# Reshaping a helical minibinder against a DUF3575 domain

The starting design is a 63-residue minibinder with two helices, joined by an aspartate-rich loop and finished with a run of lysines and arginines. It has no reliably predicted way of sitting on its target, a DUF3575 domain-containing protein from Sphingobacteriaceae.

Target sequence: MRFEIEADPIAYILNGYSLHLGLTHGQWRHSIGTFAIDQPGFFLPNEAFDVFSRGVDLKTDYLFNKRKDGFFIGVQANYTWDRIEQGSSFSKATGGLNIGPRIGYRFFFNKKLEEAKGFYMAPWATYSYSTNTEVLNHEGEEYRPSSWFLFPTFHVGWRF

Starting design: QNEAFRRLADAFLSFADYIAKNNDDDDDKDAILALLLFLLRFLSAFLESKEKKEERKRKRKRQ

Modelled complex:
Amino acid sequence: MRFEIEADPIAYILNGYSLHLGLTHGQWRHSIGTFAIDQPGFFLPNEAFDVFSRGVDLKTDYLFNKRKDGFFIGVQANYTWDRIEQGSSFSKATGGLNIGPRIGYRFFFNKKLEEAKGFYMAPWATYSYSTNTEVLNHEGEEYRPSSWFLFPTFHVGWRF
Amino acid sequence: QNEAFRRLADAFLSFADYIAKNNDDDDDKDAILALLLFLLRFLSAFLESKEKKEERKRKRKRQ
């Protein structure tokens, strides 16, 4: 059983934070985490709005390689609290559960060990279903979130 | 908006192609450099979005 700490550096660039704790046992990895981001415009259904999101998540992954590195698939579930704003006069809080499959690749820089440990980078993506379906309208702009969304990113971390 | 996602998809596909072609561990420094350059393309999409958003906010304050 190996303990991991990991984070999304993009979250810090986007005025937020990311901290995730993981456990790898056998061919399975489980994690719990918290995050916040000022969402980039290209993730939004309408870039006229500003959205700051906070959340907590759970992830469970299957690791195909015996070394417990490389390609993985899994599922994730998170709950997000979103603040949606347009200008100084409109502000609305929404939130919901998001759940979906994920895929990724965990690259360990030290390749001489029989079992992967130490520093890693993990590009990954999810295609998740969101229960947050609230449609908002302000000043002729519509904020209509999609039920399914694609979220690509990468994490960095350390496996002990 | 699809252009940012296309850039992210291209970054993923380039990384996948590199992994498939370079399965030899003799070039660890080259592999790390390739990964870092690859991730820099990934980050540039997000940084560009952040800059555009801050510019829009500044325009709103002036008007």

All structures and effects described here are computed from models of the interface, not measured. Each step mutates the current lead, the best design so far, and is compared with it.

## The two helices and the connecting loop

Step 1 is Asp25Ala + Phe46Trp, which is expected to impair the binder's engagement with the target. It removes a negative charge from the loop and enlarges an aromatic side chain on the second helix. Neither version docks convincingly, so no contact explains the decline, and the starting design remains the lead.

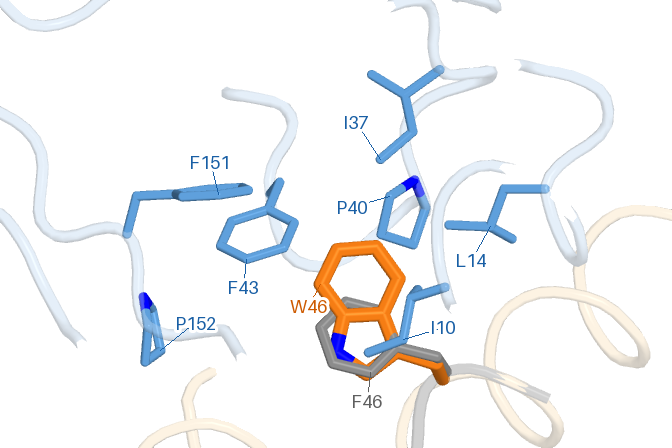
Phe46Trp near target Ile10, Leu14, Pro40 and Phe43, with the old side chain in gray, the new one in orange and target residues in blue. The close-ups each come from a single predicted structure, whose polar contacts are dashed; the description keeps to bonds found in a majority of the models.

With the mutations of step 2, Phe42Asn + Lys50Met + Arg56His, the binder is predicted to bind worse. All three lie on the second helix, which gives up a hydrophobic ring and some positive charge. The placement stays uncertain, leaving the cause open, and the mutations are dropped.

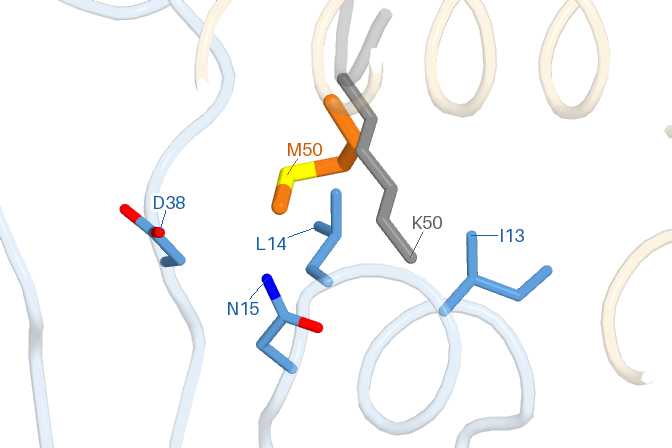
Lys50Met beside target Ile13, Leu14, Asn15 and Asp38.

With Gln1Asn + Ile32Leu in step 3, the modelled binder appears to hold about as tightly as before. Both are conservative changes, shortening the amide at the N-terminus and moving a branch point on the second helix. No dependable pose emerges, and the lead is unchanged.

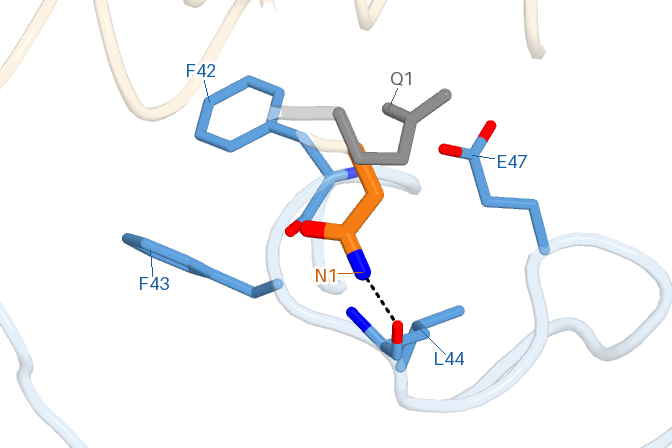
Gln1Asn near target Phe42, Phe43, Leu44 and Glu47.

If the binder takes on Gln1Asp + Leu43Ile + Phe46Val in step 4, its engagement is expected to be preserved. The N-terminal residue becomes acidic, and two second-helix residues become beta-branched. The set is not kept. Since the lead itself has no settled position, a tie says little about what these sites need.

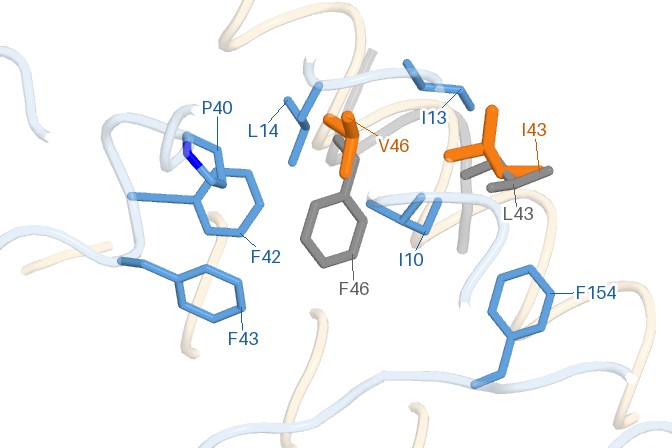
Phe46Val and Leu43Ile with target Ile10, Ile13, Leu14, Phe42 and Phe154.

Step 5, Ala45Leu + Arg56Met, leaves predicted binding about the same. Both mutations make the second helix more hydrophobic, but the binder still finds no clear resting place, and neither is retained.

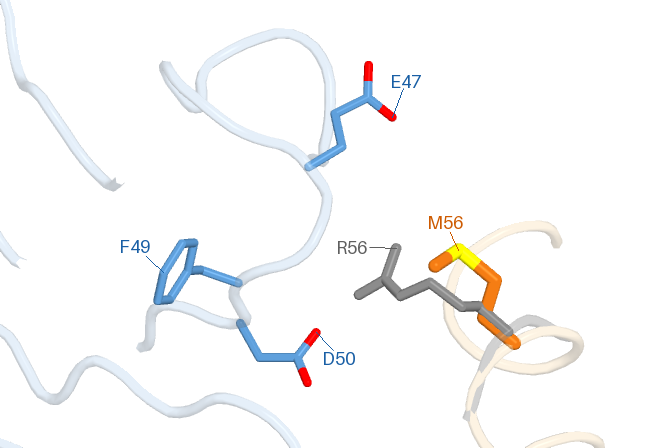
Arg56Met near target Glu47, Phe49 and Asp50.

## The first helix and the middle of the second

With Phe5Tyr + Phe46Val in step 6, predicted binding appears about as tight as the lead's. This variant does, however, have readable contacts. The binder's Tyr5, on the first helix, rests against target Phe42, Phe43 and Leu150 and hydrogen-bonds to the Leu150 backbone. Its Val46 meets target Ile10, Leu14 and Phe42. A clearer pose does not by itself mean a better design, and the lead stays.

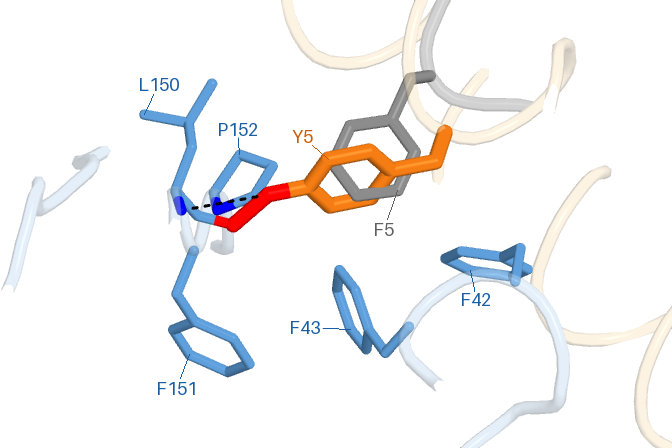
Phe5Tyr among target Phe42, Phe43, Leu150, Phe151 and Pro152.

Under Leu8Phe + Leu39Ile + Ser49Gln, step 7, engagement is expected to stay much as it is. The first helix gains a ring, while the second gains a beta branch and a longer polar side chain. There is no trustworthy pose to interpret, and the mutations are set aside.

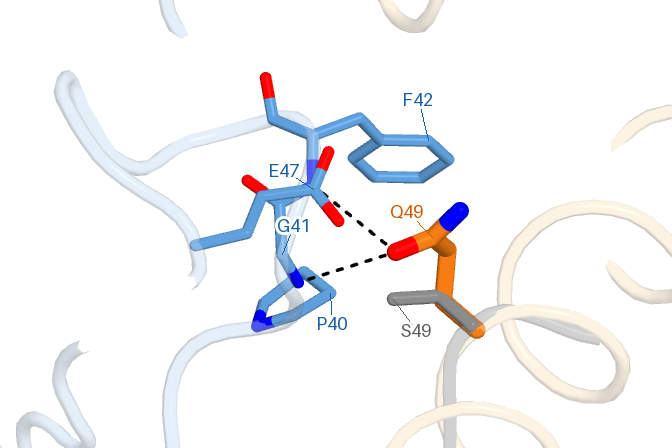
Ser49Gln near target Pro40, Gly41, Phe42 and Glu47.

With Phe5Tyr + Leu39Ser in step 8, the binder is predicted to bind better, and this variant becomes the current lead. Where the parent had no defined contacts, Tyr5 lies against target Phe42, Phe43, Leu150 and Pro152 and again hydrogen-bonds to the Leu150 backbone. The binder's Ser39, midway along the second helix, only grazes target Met121 and Phe154.

Tyrosine keeps phenylalanine's ring and adds a hydroxyl, so it suits a hydrophobic patch with an available backbone group. Its presence in both docked variants suggests that it helps to orient the binder. Step 6 brought no gain, though, so the improvement belongs to the pair.

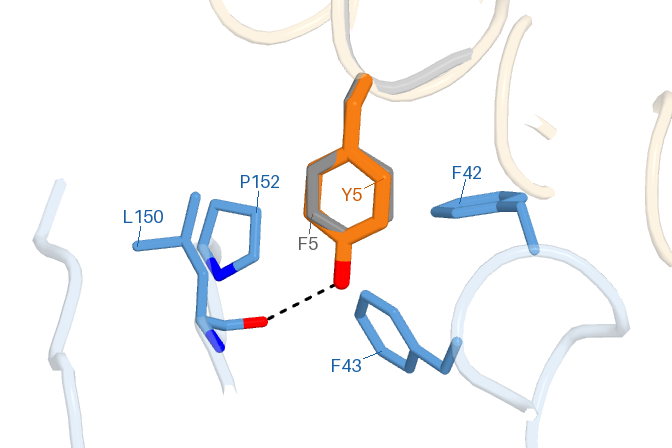
Phe5Tyr with target Phe42, Phe43, Leu150 and Pro152.

With Leu43Phe + Phe46Tyr in step 9, the modelled binder appears to bind less tightly. In the lead, its Leu43 touches target Phe154, and its Phe46 nestles among target Ile10, Leu14, Pro40, Phe42 and Phe43. Once both are enlarged, the pose becomes uncertain again. Crowding is one possible cause, and the pair is rejected.

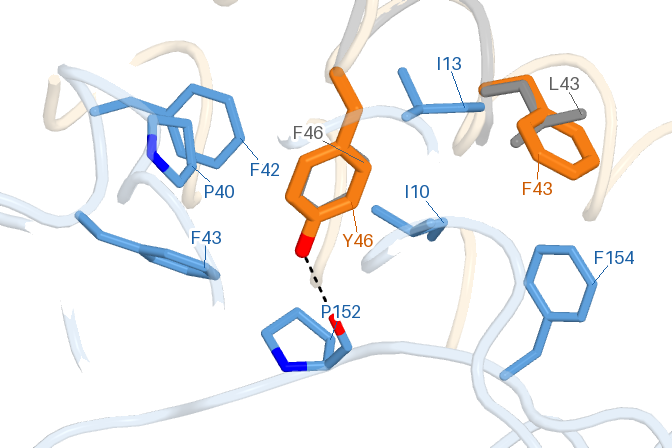
Phe46Tyr and Leu43Phe with target Ile10, Ile13, Pro40, Phe42, Phe43 and Phe154.

Step 10, Ala31Val + Phe46Tyr, is expected to weaken engagement and is not kept. The binder's Ala31, early in the second helix, had been resting on target Phe107, but the variant has no reliable placement. Tyr46 is common to this step and the previous one, which makes it the natural suspect, although it is never tested alone. The same added hydroxyl that accompanies a hydrogen bond at position 5 may find no partner in this nonpolar pocket.

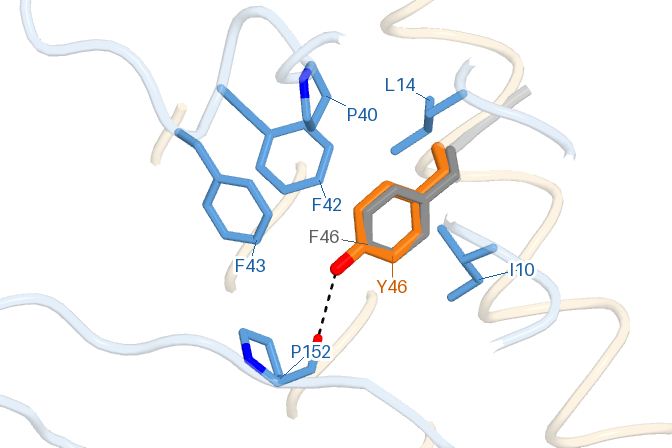
Phe46Tyr among target Ile10, Leu14, Pro40, Phe42, Phe43 and Pro152.

## Around the target's Gly41, Phe42 and Asp50

With Ser49Asp + Lys53Arg in step 11, predicted binding improves, and both mutations enter the lead. Like the serine it replaces, the binder's Asp49 hydrogen-bonds to the target's Gly41 backbone and touches target Phe42. It adds contact with Pro40, though it also sits close to the like-charged Glu47.

One turn farther along the second helix, Lys53 had formed a salt bridge with target Asp38, hydrogen-bonded to the Gln39 backbone and brushed Asp50. Arg53 instead forms a salt bridge with Asp50, lies against Gly41 and hydrogen-bonds to the backbone of target Phe49. Arginine's broad guanidinium group can serve an acid and a carbonyl together, which may suit this polar edge.

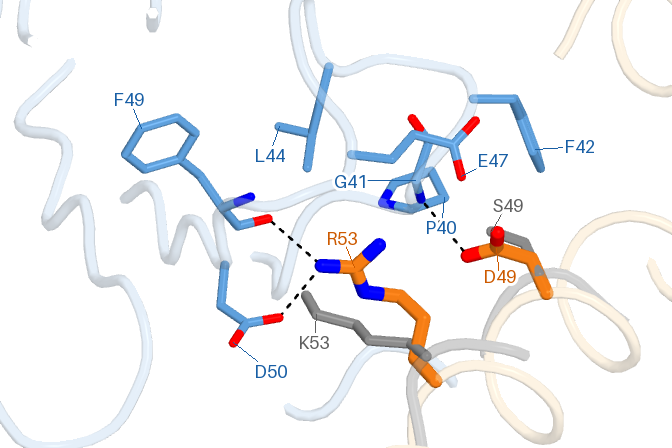
Lys53Arg and Ser49Asp with target Pro40, Gly41, Phe42, Glu47, Phe49 and Asp50.

With Ala9Gln + Ala45Ile in step 12, the computed complex appears tighter, and the lead takes both. Position 9 on the first helix makes no lasting target contact as either residue. On the second helix, Ala45 scarcely reached target Phe42, whereas Ile45 packs against it. Better coverage of that ring is the likelier explanation, though an indirect contribution from Gln9 cannot be excluded.

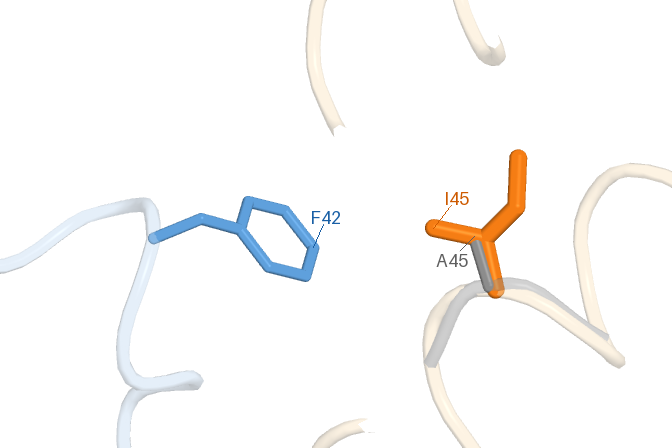
Ala45Ile beside target Phe42.

## Along the target's strands and the adjoining edge

If the binder takes on Tyr5Met + Leu8Val + Ile19Tyr in step 13, its engagement is expected to suffer. All three are on the first helix. Met5 keeps target Phe43 and Pro152 but gives up Phe42 and Leu150, including the backbone hydrogen bond. Val8 packs on Pro152, where Leu8 lightly touched both Pro152 and target Phe42. Tyr19 meets target Tyr105, as Ile19 did.

Elsewhere, the binder's Gln1 lets go of target Phe42, and its Phe15 leaves Tyr105. These losses suggest that the helix is less well seated along its length, and the lead keeps Tyr5, Leu8 and Ile19.

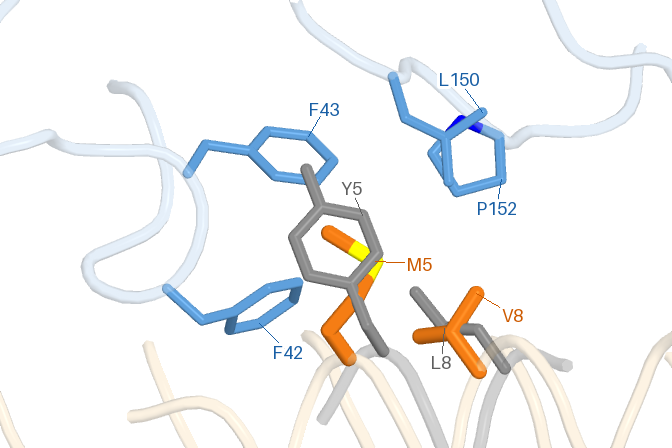
Tyr5Met and Leu8Val with target Phe42, Phe43, Leu150 and Pro152.

With Leu35Asp + Asp49Glu in step 14, the binder is predicted to bind worse, so neither is kept. Asp35, on the second helix, has the same target neighbours as the leucine: Phe107, Phe109 and Met121. It places a charge among them, however, and stripping water from a carboxylate is usually costly. Glu49, one carbon longer than aspartate, still touches target Phe42 but loses Pro40 and the Gly41 hydrogen bond. The binder's Ile45 also slips off target Phe42, while its Ser39 gains packing on Phe154. Either mutation could account for the decline.

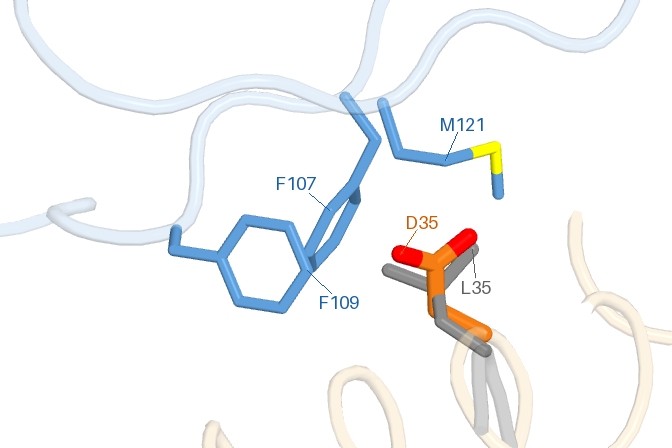
Leu35Asp against target Phe107, Phe109 and Met121.

With Asp49Glu + Arg53Glu in step 15, predicted binding appears far weaker, and the lead stands. Glu49 again loses Pro40 and the Gly41 hydrogen bond. In the lead, Arg53 pairs with target Asp50 and hydrogen-bonds to the backbones of target Glu47 and Phe49. Glu53 replaces these with a hydrogen bond to the Gly41 backbone and brings a negative charge close to Asp50. The binder's Gln1 and Phe15 also lose their holds on target Phe42 and Tyr105, respectively.

Because step 14 shares Glu49 and declines less, the charge reversal probably explains the added severity: an attraction has become a repulsion.

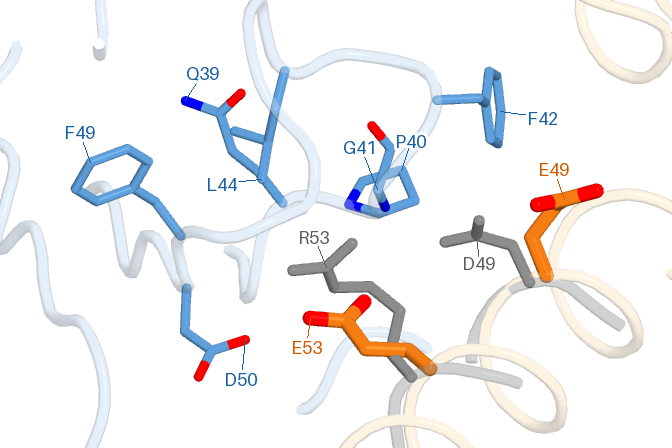
Arg53Glu and Asp49Glu with target Pro40, Gly41, Phe42, Phe49 and Asp50.

Step 16, Phe42Met + Leu43Ile, is expected to enhance engagement, and it is carried forward. The binder's Met42 keeps the phenylalanine's contacts with target Ile10, Thr153 and Phe154, but not Pro152. Ile43 keeps target Ile13 and loses Phe154, and the binder's Leu47 leaves Ile13. The contacts, which only shrink, do not explain the gain. A flexible methionine may fit more comfortably than a rigid ring while staying nonpolar, unlike the asparagine of step 2.

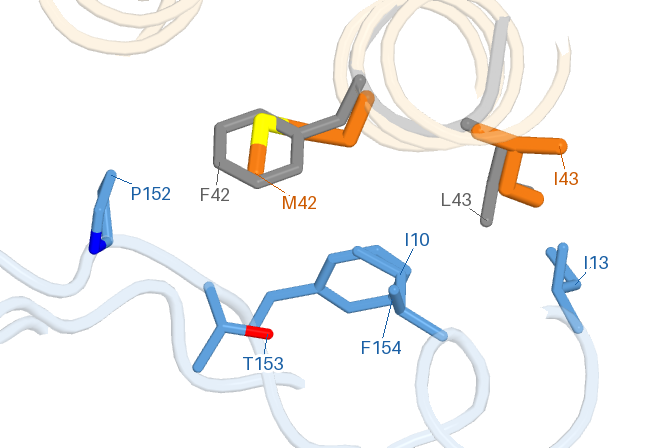
Phe42Met and Leu43Ile with target Ile10, Ile13, Pro152, Thr153 and Phe154.

With Ala16Phe + Ile19Met + Leu35Thr in step 17, the binder is predicted to bind better, and all three join the lead. On the first helix, Ala16 had no persistent contact, whereas Phe16 reaches target Phe71, Gly104 and Tyr105. Glycine has no side chain, so it may leave room for the ring. Met19 keeps Tyr105 and adds Phe107. Thr35 retains leucine's partners, Phe107, Phe109 and Met121, without the charge of aspartate.

Nearby, the binder's Phe15 gains target Met121, Ala20 gains Phe71, and Ile32 gains Phe107. Wider coverage of the strands probably underlies the improvement, although no single mutation is isolated.

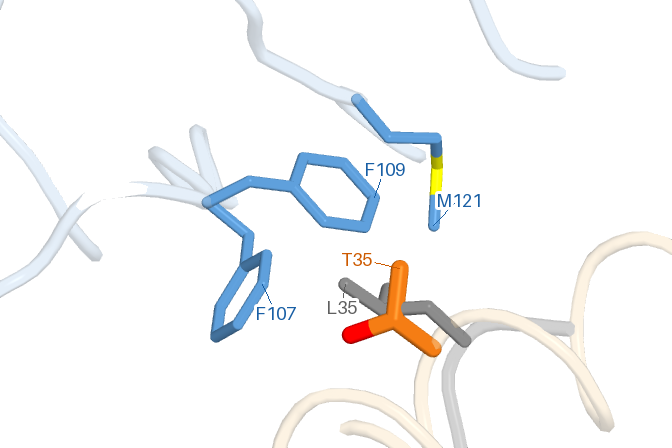
Leu35Thr against target Phe107, Phe109 and Met121.

## The whole interface

The best design overall comes from step 17. It is predicted to bind far better than the start, with a confidently modelled interface. It carries Phe5Tyr + Ala9Gln + Ala16Phe + Ile19Met + Leu35Thr + Leu39Ser + Phe42Met + Leu43Ile + Ala45Ile + Ser49Asp + Lys53Arg.

Final design: QNEAYRRLQDAFLSFFDYMAKNNDDDDDKDAILATLLFSLRMISIFLEDKEKREERKRKRKRQ

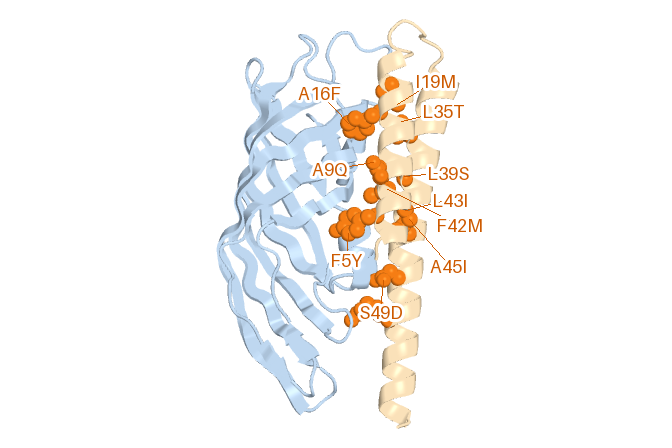
The final complex, with the target in pale blue, the binder in pale orange and the side chains that differ from the start as orange spheres.

The predictions favor a broad hydrophobic face with a polar edge, though every mutation was judged in combination with others. On the binder's first helix, they favor tyrosine at position 5, which combines ring packing with a backbone hydrogen bond. Aromatic residues at 12, 15 and 16 and methionine at 19 cover the target's strands around Phe71, Tyr105, Phe107 and Pro123.

On the second helix, they favor an uncharged residue at 35, Phe38 against target Met121 and Phe154, and a small serine at 39. Methionine at 42, isoleucine at 43 and 45, and phenylalanine at 46 complete the nonpolar surface. At the edge, a short Asp49 reaches the target's Gly41 backbone, while the binder's Arg53 and Arg60 pair with target Asp50.

The models argue against tyrosine or tryptophan at binder position 46, methionine in place of Tyr5, aspartate at 35 and the longer glutamate at 49. Their strongest warning is against an acid at position 53, facing the target's Asp50.